Biochemist: The target is an L,D-transpeptidase family protein from Streptomyces.

Target sequence: MITVKASGSSATVTAWAKTSAGWKAQFSTSTGRVGSNGVTDGATRRQSTYTTPTGTYTITEGFGVQASGTAMPYHVVTDDDWWVQDPESKYYNSMHSEQGADFPLTESGDRGSEHLINYPTQYAKALVINFNRWPATPGRGAGIFLHINGNGATAGCVSVPRATMDQIMGWITPAAHPRIAIG

Starting binder sequence: MELTEDEKEYLYELYEDIYQEGLDRNNFQLIISFGRIIMWMRGISFEEAKALVEEALAERRAARRRR

This is the structural model for those sequences.
């Protein structure tokens, strides 16, 4: 379990292991970041509000520009990889290649998506936070990740220092059925 | 070819969350998302991965109907 305790656009992010004695903290950072407008109720969150959705979400896969060494399912992204944010796409809030795209291959405008290779620092290593997926409802927002800190608050993702992200990637496993709780 | 028991357990946990919200049906978005996970884990084509996921979900739905 990963917990995110937000205060404004900053956060304490803690990794927990379940033991026979209960939950035990494994490592933590107090220099994580969330959306520039803080956290908001995940059930009512809207796209492009610069908020991070509160709630508990599964983590099923990661991606990044660099190899991660993680046991999680993980894709090393290339120039071909987009995270779809076009609300009209049938692939809304999923990763898709340029081949077969039904969405504009641009980051600009109301139908823009994320071109993942363009963020070699923040997306050096990332995990997908499963907000608004299954079903993915257009307008609630897409592309909420746990990634490496940039130069400030995020647009809605959760970020941590690179050292902490490296610890997370080496610690997280599919067998633990990982979840992230954002509050 | 079938998903492994570990892969099914993971998929079924995700499906049960959807089912608890009253969505007892094929979910295209779950098939696509988990299909990509299987594609990456096994190094098979996306279409092959989707077919495995669809088959496993059909098995899960049939098992729930027998209770």
């Amino acid at each position: 379990m990963i917990t995110v305790k937000a205060s404004g656009s900053s956060a304490t992010v803690t990794a927990w292991a379940k033991t026979s004695a209960g939950w035990k903290a494994q490592f933590s950072t107090s220099t994580g970041r969330v959306g520039s407008n803080g956290v908001t109720d995940g059930a009512t969150r809207r796209q492009s509000t610069y908020t991070t959705p509160t709630g508990t979400y599964t983590i099923t896969e990661g991606f990044g520009v660099q190899a991660s060494g993680t046991a999680m399912p993980y894709h090393v992204v290339t120039d071909d990889d987009w995270w779809v944010q076009d609300p009209e796409s049938k692939y809304y809030n999923s990763m898709h290649s340029e081949q077969g795209a039904d969405f504009p291959l641009t980051e600009s405008g109301d139908r823009g998506s994320e071109h993942l290779i363009n963020y070699p620092t923040q997306y050096a290593k990332a995990l997908v936070i499963n907000f608004n997926r299954w079903p993915a409802t257009p307008g609630r927002g897409a592309g909420i990740f746990l990634h490496i800190n940039g130069n400030g608050a995020t647009a809605g993702c959760v970020s941590v220092p690179r050292a902490t992200m490296d610890q997370i990637m080496g610690w997280i496993t599919p067998a633990a059925h990982p979840r992230i709780a954002i509050g | 070819m079938e998903l492994t028991e570990d892969e099914k357990e993971y998929l079924y946990e995700l499906y049960e969350d959807i089912y608890q919200e009253g969505l007892d049906r094929n979910n295209f978005q779950l098939i696509i998302s988990f299909g990509r996970i299987i594609m990456w884990m096994r190094g098979i084509s996306f279409e092959e991965a989707k077919a495995l996921v669809e088959e496993a979900l059909a098995e899960r739905r049939a098992a729930r109907r027998r209770r």

Structural biologist: Nothing here comes from an assay; the structures and all effects on binding are a model's predictions.

Biochemist: The first design is L23A+I32M, in the binder's loop and second helix. What do the old residues touch?

Structural biologist: The starting binder has no reliable placement on the target, so neither has known partners. The pair is disfavored by the calculation. This variant cannot be placed either, leaving no contacts to explain the result, and the starting sequence stays.

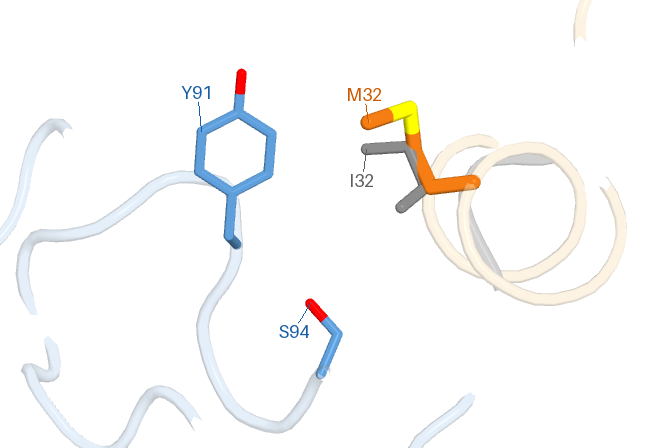
Close-up of I32M near target Tyr91 and Ser94, with the old side chain in gray, the new one in orange and target residues in blue. Each close-up shows one of several predicted models, with close polar atoms joined by dashes; the discussion ignores those that don't recur across predictions.

Biochemist: What about L23Q+Q29H, again in the loop and second helix, where the old contacts are unknown?

Structural biologist: That is predicted to boost binding and becomes the best design so far. The binder now has a defined position. Its His29 lies against target Trp134, Pro135 and Ala136 and hydrogen-bonds to the Ala136 backbone, while its Gln23 grazes Pro135. A ring that both packs and hydrogen-bonds could anchor this target loop, though the swaps share the credit.

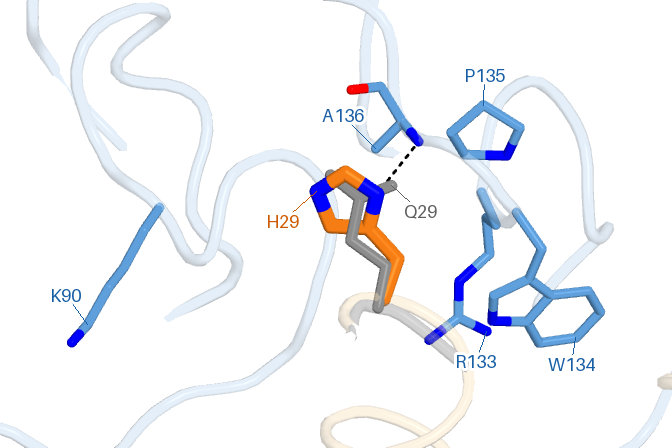
Close-up of Q29H with target Arg133, Trp134, Pro135 and Ala136.

Biochemist: From there, Q23F+I32Y adds aromatics. Binder Gln23 skims target Pro135, and binder Ile32 rests on target Tyr91.

Structural biologist: The pair is predicted to be neutral and is not kept. Binder Phe23 packs against Pro135. Binder Tyr32 meets target Tyr91, Ser94 and His96, hydrogen-bonding to His96 and the Met95 backbone, and binder Phe28 reaches Tyr91. The contacts don't explain why this richer interface brings no advantage.

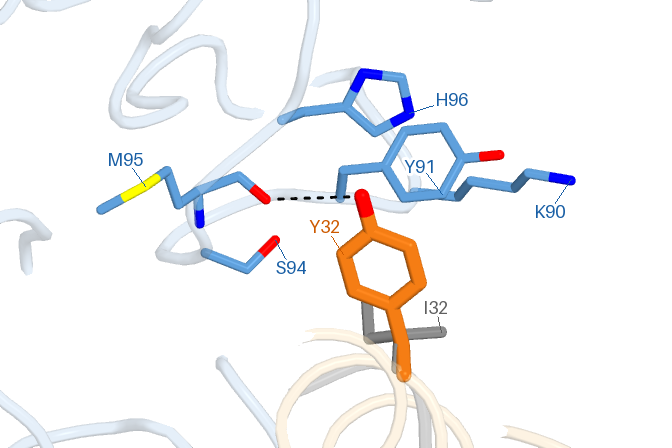
Close-up of I32Y with target Tyr91, Ser94, Met95 and His96.

Biochemist: In the binder's third helix, Phe46 only brushes target Tyr91. How does F46Q fare?

Structural biologist: It is expected to be a weaker binder, and its position on the target becomes uncertain. So light a contact hardly accounts for that. Perhaps the phenyl ring also supports the binder's own helices, a job polar glutamine would do poorly.

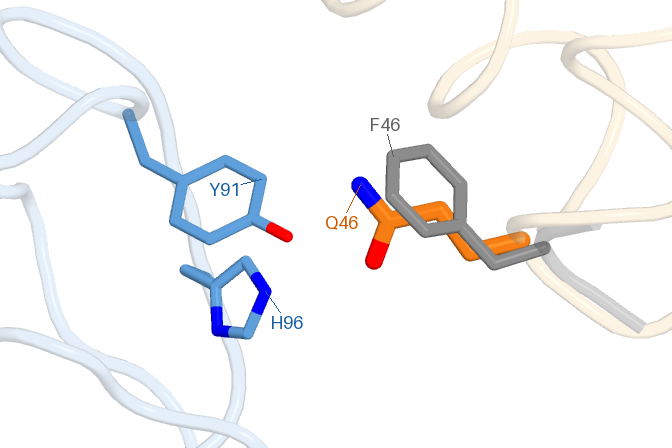
Close-up of F46Q with target Tyr91 and His96.

Biochemist: And L30I? Binder Leu30, in the second helix, leans on target Trp134.

Structural biologist: The calculation is indifferent to it, so leucine stays. Isoleucine leans on the same tryptophan, suggesting that either hydrophobic shape serves here.

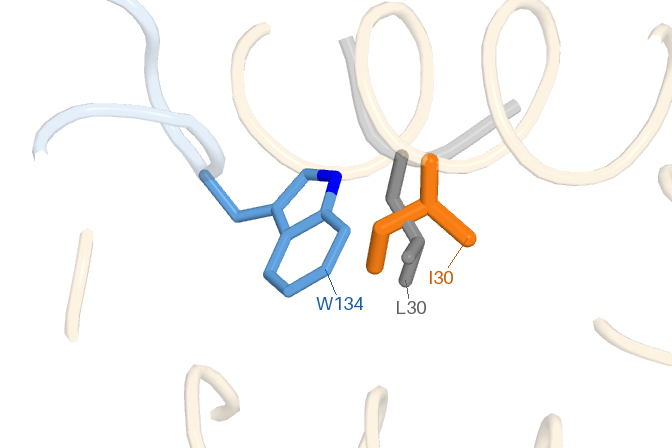
Close-up of L30I with target Trp134.

Biochemist: F28V+S33T changes the same helix. What are those residues doing?

Structural biologist: Binder Phe28 lies along target Lys90, while binder Ser33 hydrogen-bonds to target Arg133 and nestles against Trp134. The swaps are predicted to diminish binding, and no dependable arrangement emerges. Valine may be too short to cover the lysine, or threonine's extra methyl may crowd the serine's site. Both are also beta-branched, which helices tend to dislike.

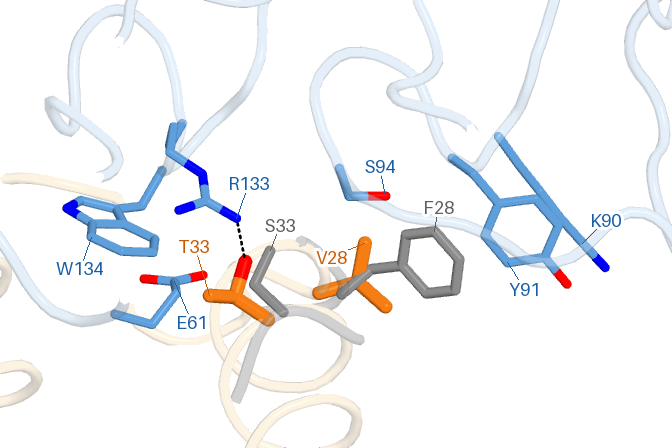
Close-up of F28V+S33T with target Lys90, Tyr91, Arg133 and Trp134.

Biochemist: E9Q removes a charge from the first helix, where binder Glu9 just reaches target His177.

Structural biologist: It is predicted to leave binding essentially unchanged and is not adopted. Binder Gln9 has no lasting partner. Nearby, binder Tyr10 gains a hydrogen bond to the target's Thr60 backbone, and binder Leu14 leaves target Thr58. Position 9 seems peripheral.

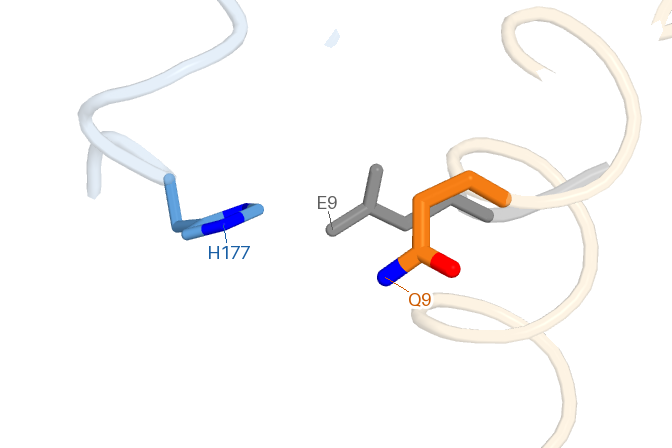
Close-up of E9Q with target His177.

Biochemist: Consider Y10I+S33E. Binder Tyr10 sits against target Thr60, and binder Ser33 against target Arg133 and Trp134.

Structural biologist: The calculation strongly disfavors it and cannot settle on a complex. Glutamate might seem a natural partner for arginine, but it may be too long and too charged for the space beside Trp134. Losing the tyrosine ring could matter just as much.

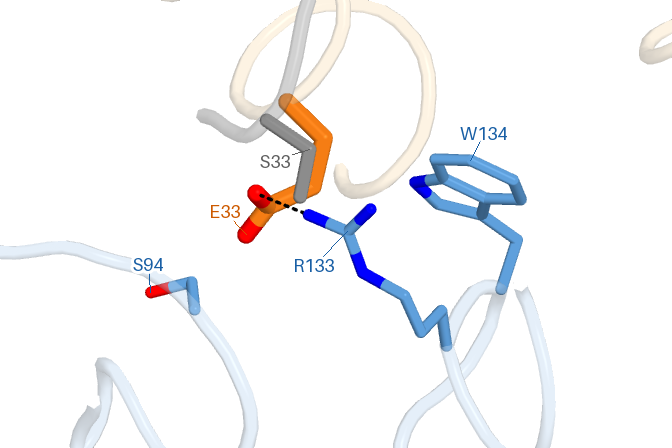
Close-up of S33E with target Ser94, Arg133 and Trp134.

Biochemist: What happens with L14Q+R36W?

Structural biologist: Binder Leu14, in the first helix, touches target Thr58, Thr60 and Trp134. Binder Arg36, in the second, contacts target His96 and hydrogen-bonds to the Met95 backbone. The combination is predicted to be deleterious, with no trustworthy placement. Glutamine probably suits the leucine's largely nonpolar niche poorly, and rigid tryptophan may not reproduce arginine's hydrogen bond; either could be responsible.

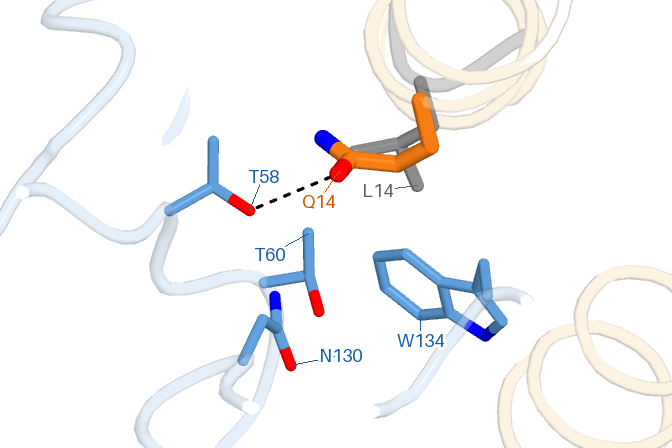
Close-up of L14Q with target Thr58, Thr60 and Trp134.

Biochemist: H29E+S33E puts acids where binder His29 and Ser33 meet the target loop from Arg133 to Ala136.

Structural biologist: Expect a much weaker binder, one the model cannot position with any assurance. The histidine ring is gone, and neighboring negative charges would have to shed water against tryptophan and proline. Both designs containing S33E fare very badly in the calculation, which casts suspicion on it without isolating it.

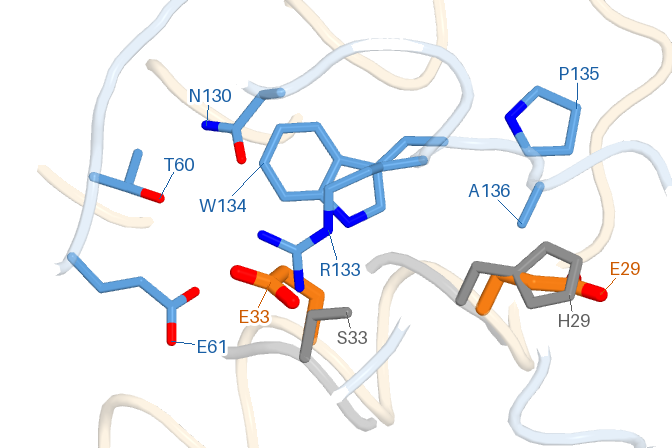
Close-up of H29E+S33E, with the variant laid onto the earlier design's pose, showing target Arg133, Trp134, Pro135 and Ala136.

Biochemist: R36N+W40A shrinks two residues of the second helix. Binder Arg36 engages target His96 and the Met95 backbone, and binder Trp40 covers target His75 and Met95.

Structural biologist: This is predicted to boost binding greatly, making it the best design so far. Binder Asn36 keeps the backbone hydrogen bond and packs against Met95, while binder Ala40 settles on target Pro73 and Tyr74. Smaller side chains plausibly let the helix sit closer to these strands, though neither swap is tested alone.

Elsewhere in the binder, Gln23 now meets target Trp134, and Ser33 shifts its hydrogen bond from Arg133 to Trp134. Binder Tyr10 bonds to the target's Thr60 backbone, and binder Leu14 leaves Thr58.

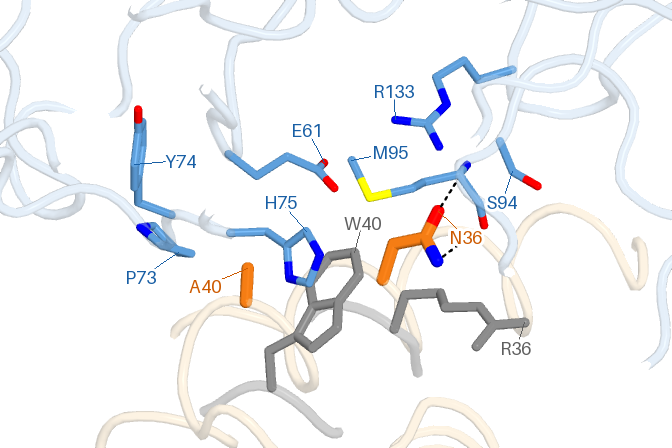
Close-up of R36N+W40A with target Pro73, Tyr74, His75 and Met95.

Biochemist: On that background, binder Phe46 packs against target Tyr91. What does F46W do?

Structural biologist: It is disfavored by the calculation. Tryptophan keeps Tyr91 and adds target His96, and binder Met39 and Ala40 reach target His75, so the contacts offer no explanation. With glutamine also disfavored, this position may need both the size and the nonpolar character of phenylalanine.

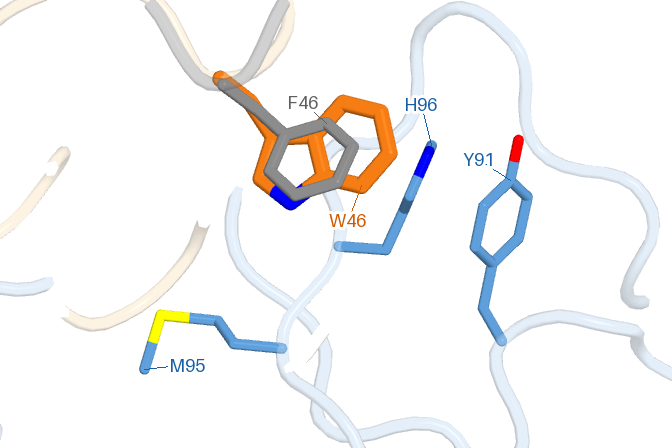
Close-up of F46W with target Tyr91, Met95 and His96.

Biochemist: And L14K alone, with binder Leu14 lying against target Thr60 and Trp134?

Structural biologist: That is predicted to be severely deleterious, and the binder loses its defined position. Here the effect belongs to a single swap. The likely cost is burying a charge where a compact hydrophobic side chain fitted.

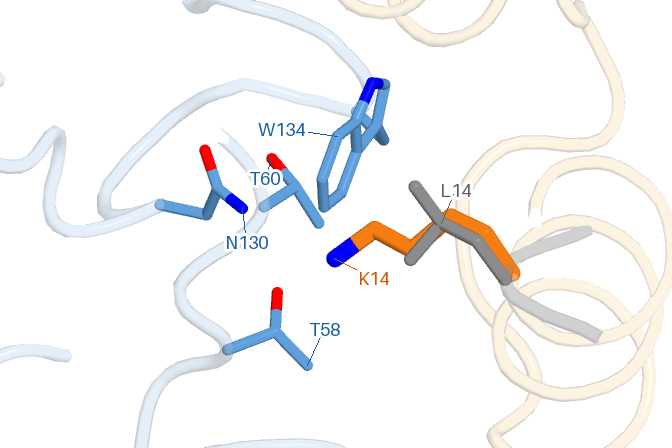
Close-up of L14K, with the variant laid onto the earlier design's pose, showing target Thr58, Thr60 and Trp134.

Biochemist: L14W+I37N gives that same leucine's site an aromatic instead. What does the other residue touch?

Structural biologist: Binder Ile37, in the second helix, contacts target Thr60 and Pro73. The pair is predicted to diminish binding sharply, and the geometry of the complex is unresolved. Tryptophan may overfill the leucine's space, while asparagine removes a nonpolar surface beside it. Their effects cannot be separated.

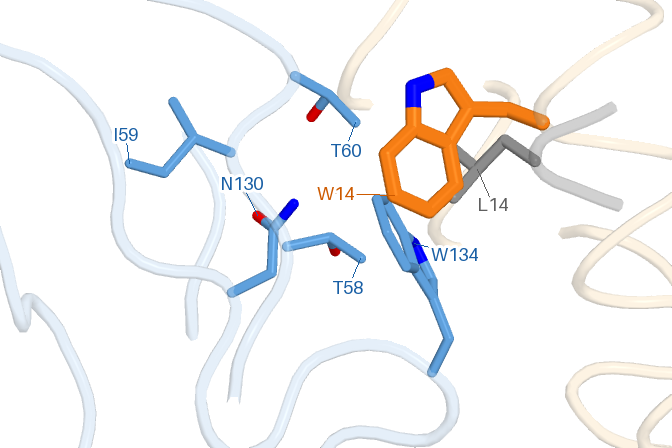
Close-up of L14W with target Thr58, Thr60 and Trp134.

Biochemist: How about Q23E+A40S? Binder Gln23 rests on target Trp134, and binder Ala40 on target Pro73 and Tyr74.

Structural biologist: The result is expected to be a weaker binder. Its Glu23 finds no stable partner, and its Ser40 only skims Tyr74 and His75. Binder Leu14, Asn36 and Ile37 also lose packing against target Trp134, Met95 and Thr60, respectively. Added polarity at either site may loosen the whole fit.

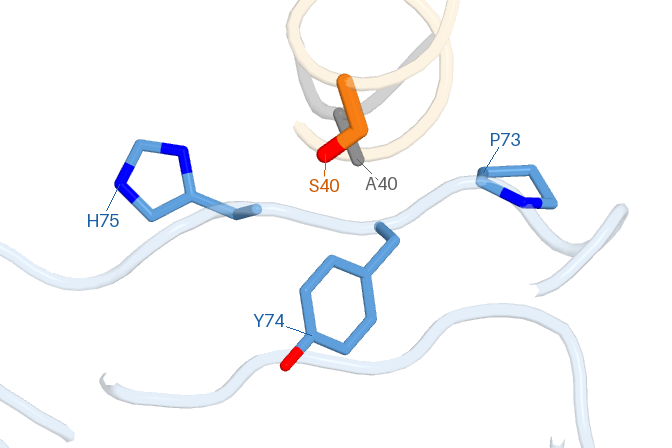
Close-up of A40S with target Pro73, Tyr74 and His75.

Biochemist: Binder Glu21, in the first helix, forms a salt bridge with target Arg179. What comes of E21W?

Structural biologist: It is heavily disfavored by the calculation. The tryptophan makes no persistent target contact. Binder Asn36 loses its packing on target Met95, although binder Tyr10 gains packing on target Thr60 and binder Ser33 a hydrogen bond to target Arg133. Trading a charge pair for a large, unpartnered ring is the probable cause.

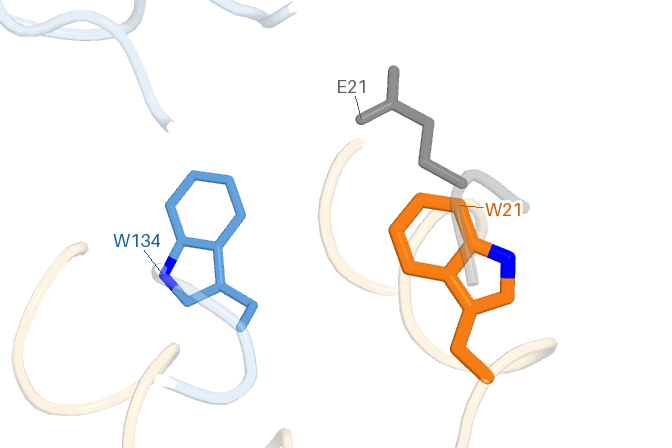
Close-up of E21W, with the old binder laid onto the new pose, showing target Trp134.

Biochemist: I18L changes the branching of binder Ile18, which contacts target Trp134 from the first helix.

Structural biologist: It is predicted to be beneficial and becomes the best design so far. Leucine still meets Trp134. Binder Phe28 gains target Tyr91 and binder Met39 gains target His75, while binder Asp17 loses a salt bridge to target Arg179. Leucine may fit the tryptophan better or steady the helix, but the contacts don't decide between these.

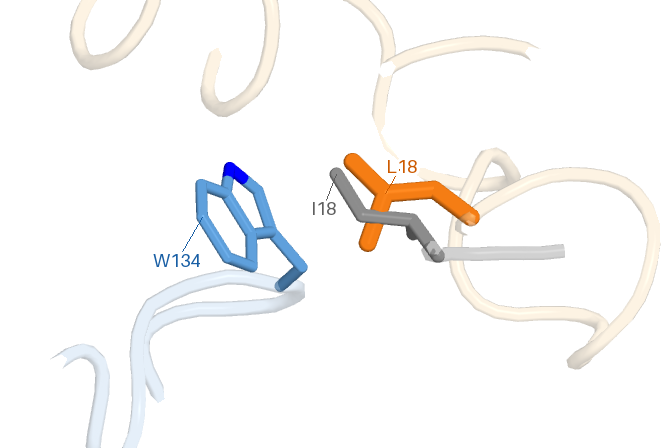
Close-up of I18L with target Trp134.

Biochemist: Which design comes out best overall?

Structural biologist: The one carrying I18L+L23Q+Q29H+R36N+W40A. It is expected to be a far stronger binder than the start, and its interface is modelled with confidence.

Its sequence: MELTEDEKEYLYELYEDLYQEGQDRNNFHLIISFGNIIMAMRGISFEEAKALVEEALAERRAARRRR

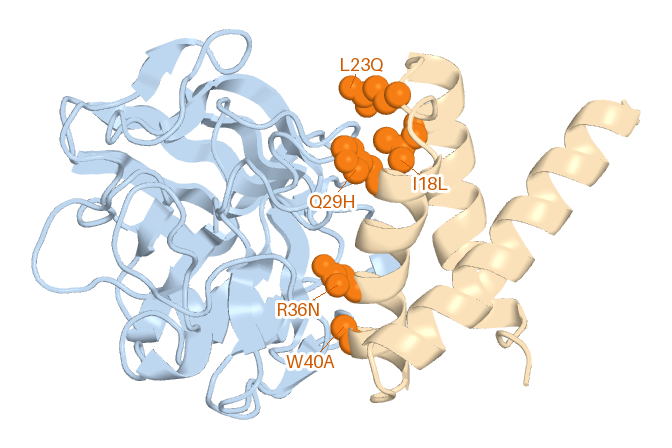
The whole final complex, with the target in pale blue, the binder in pale orange and side chains that differ from the start as orange spheres.

Biochemist: So what does this target want from a binder?

Structural biologist: The predictions favor surrounding target Trp134 with compact, uncharged side chains: leucines at binder positions 14 and 18, glutamine at 23 and a small hydrogen-bonding serine at 33. Beside them, binder His29 packs against target Pro135 and Ala136 and bonds to the backbone.

Along the target's strands, they favor small residues. Binder Asn36 hydrogen-bonds to the target's Met95 backbone and to Arg133, and binder Ala40 sits close enough for a backbone-to-backbone hydrogen bond with target Tyr74. Hydrophobic and aromatic groups complete the modelled interface: binder Tyr10, Ile37 and Met41 around target Thr60 and Pro73, binder Met39 on target His75 and Met95, and binder Phe28, Ile32 and Phe46 across target Lys90, Tyr91 and His96.

The predictions argue against lysine at binder position 14, tryptophan at 21, and glutamine or tryptophan at 46. Acids at 23, 29 and 33 are suspect too, though only seen in combinations. Extra bulk for the sake of more contacts earns no predicted gain here; the calculation favors a close fit.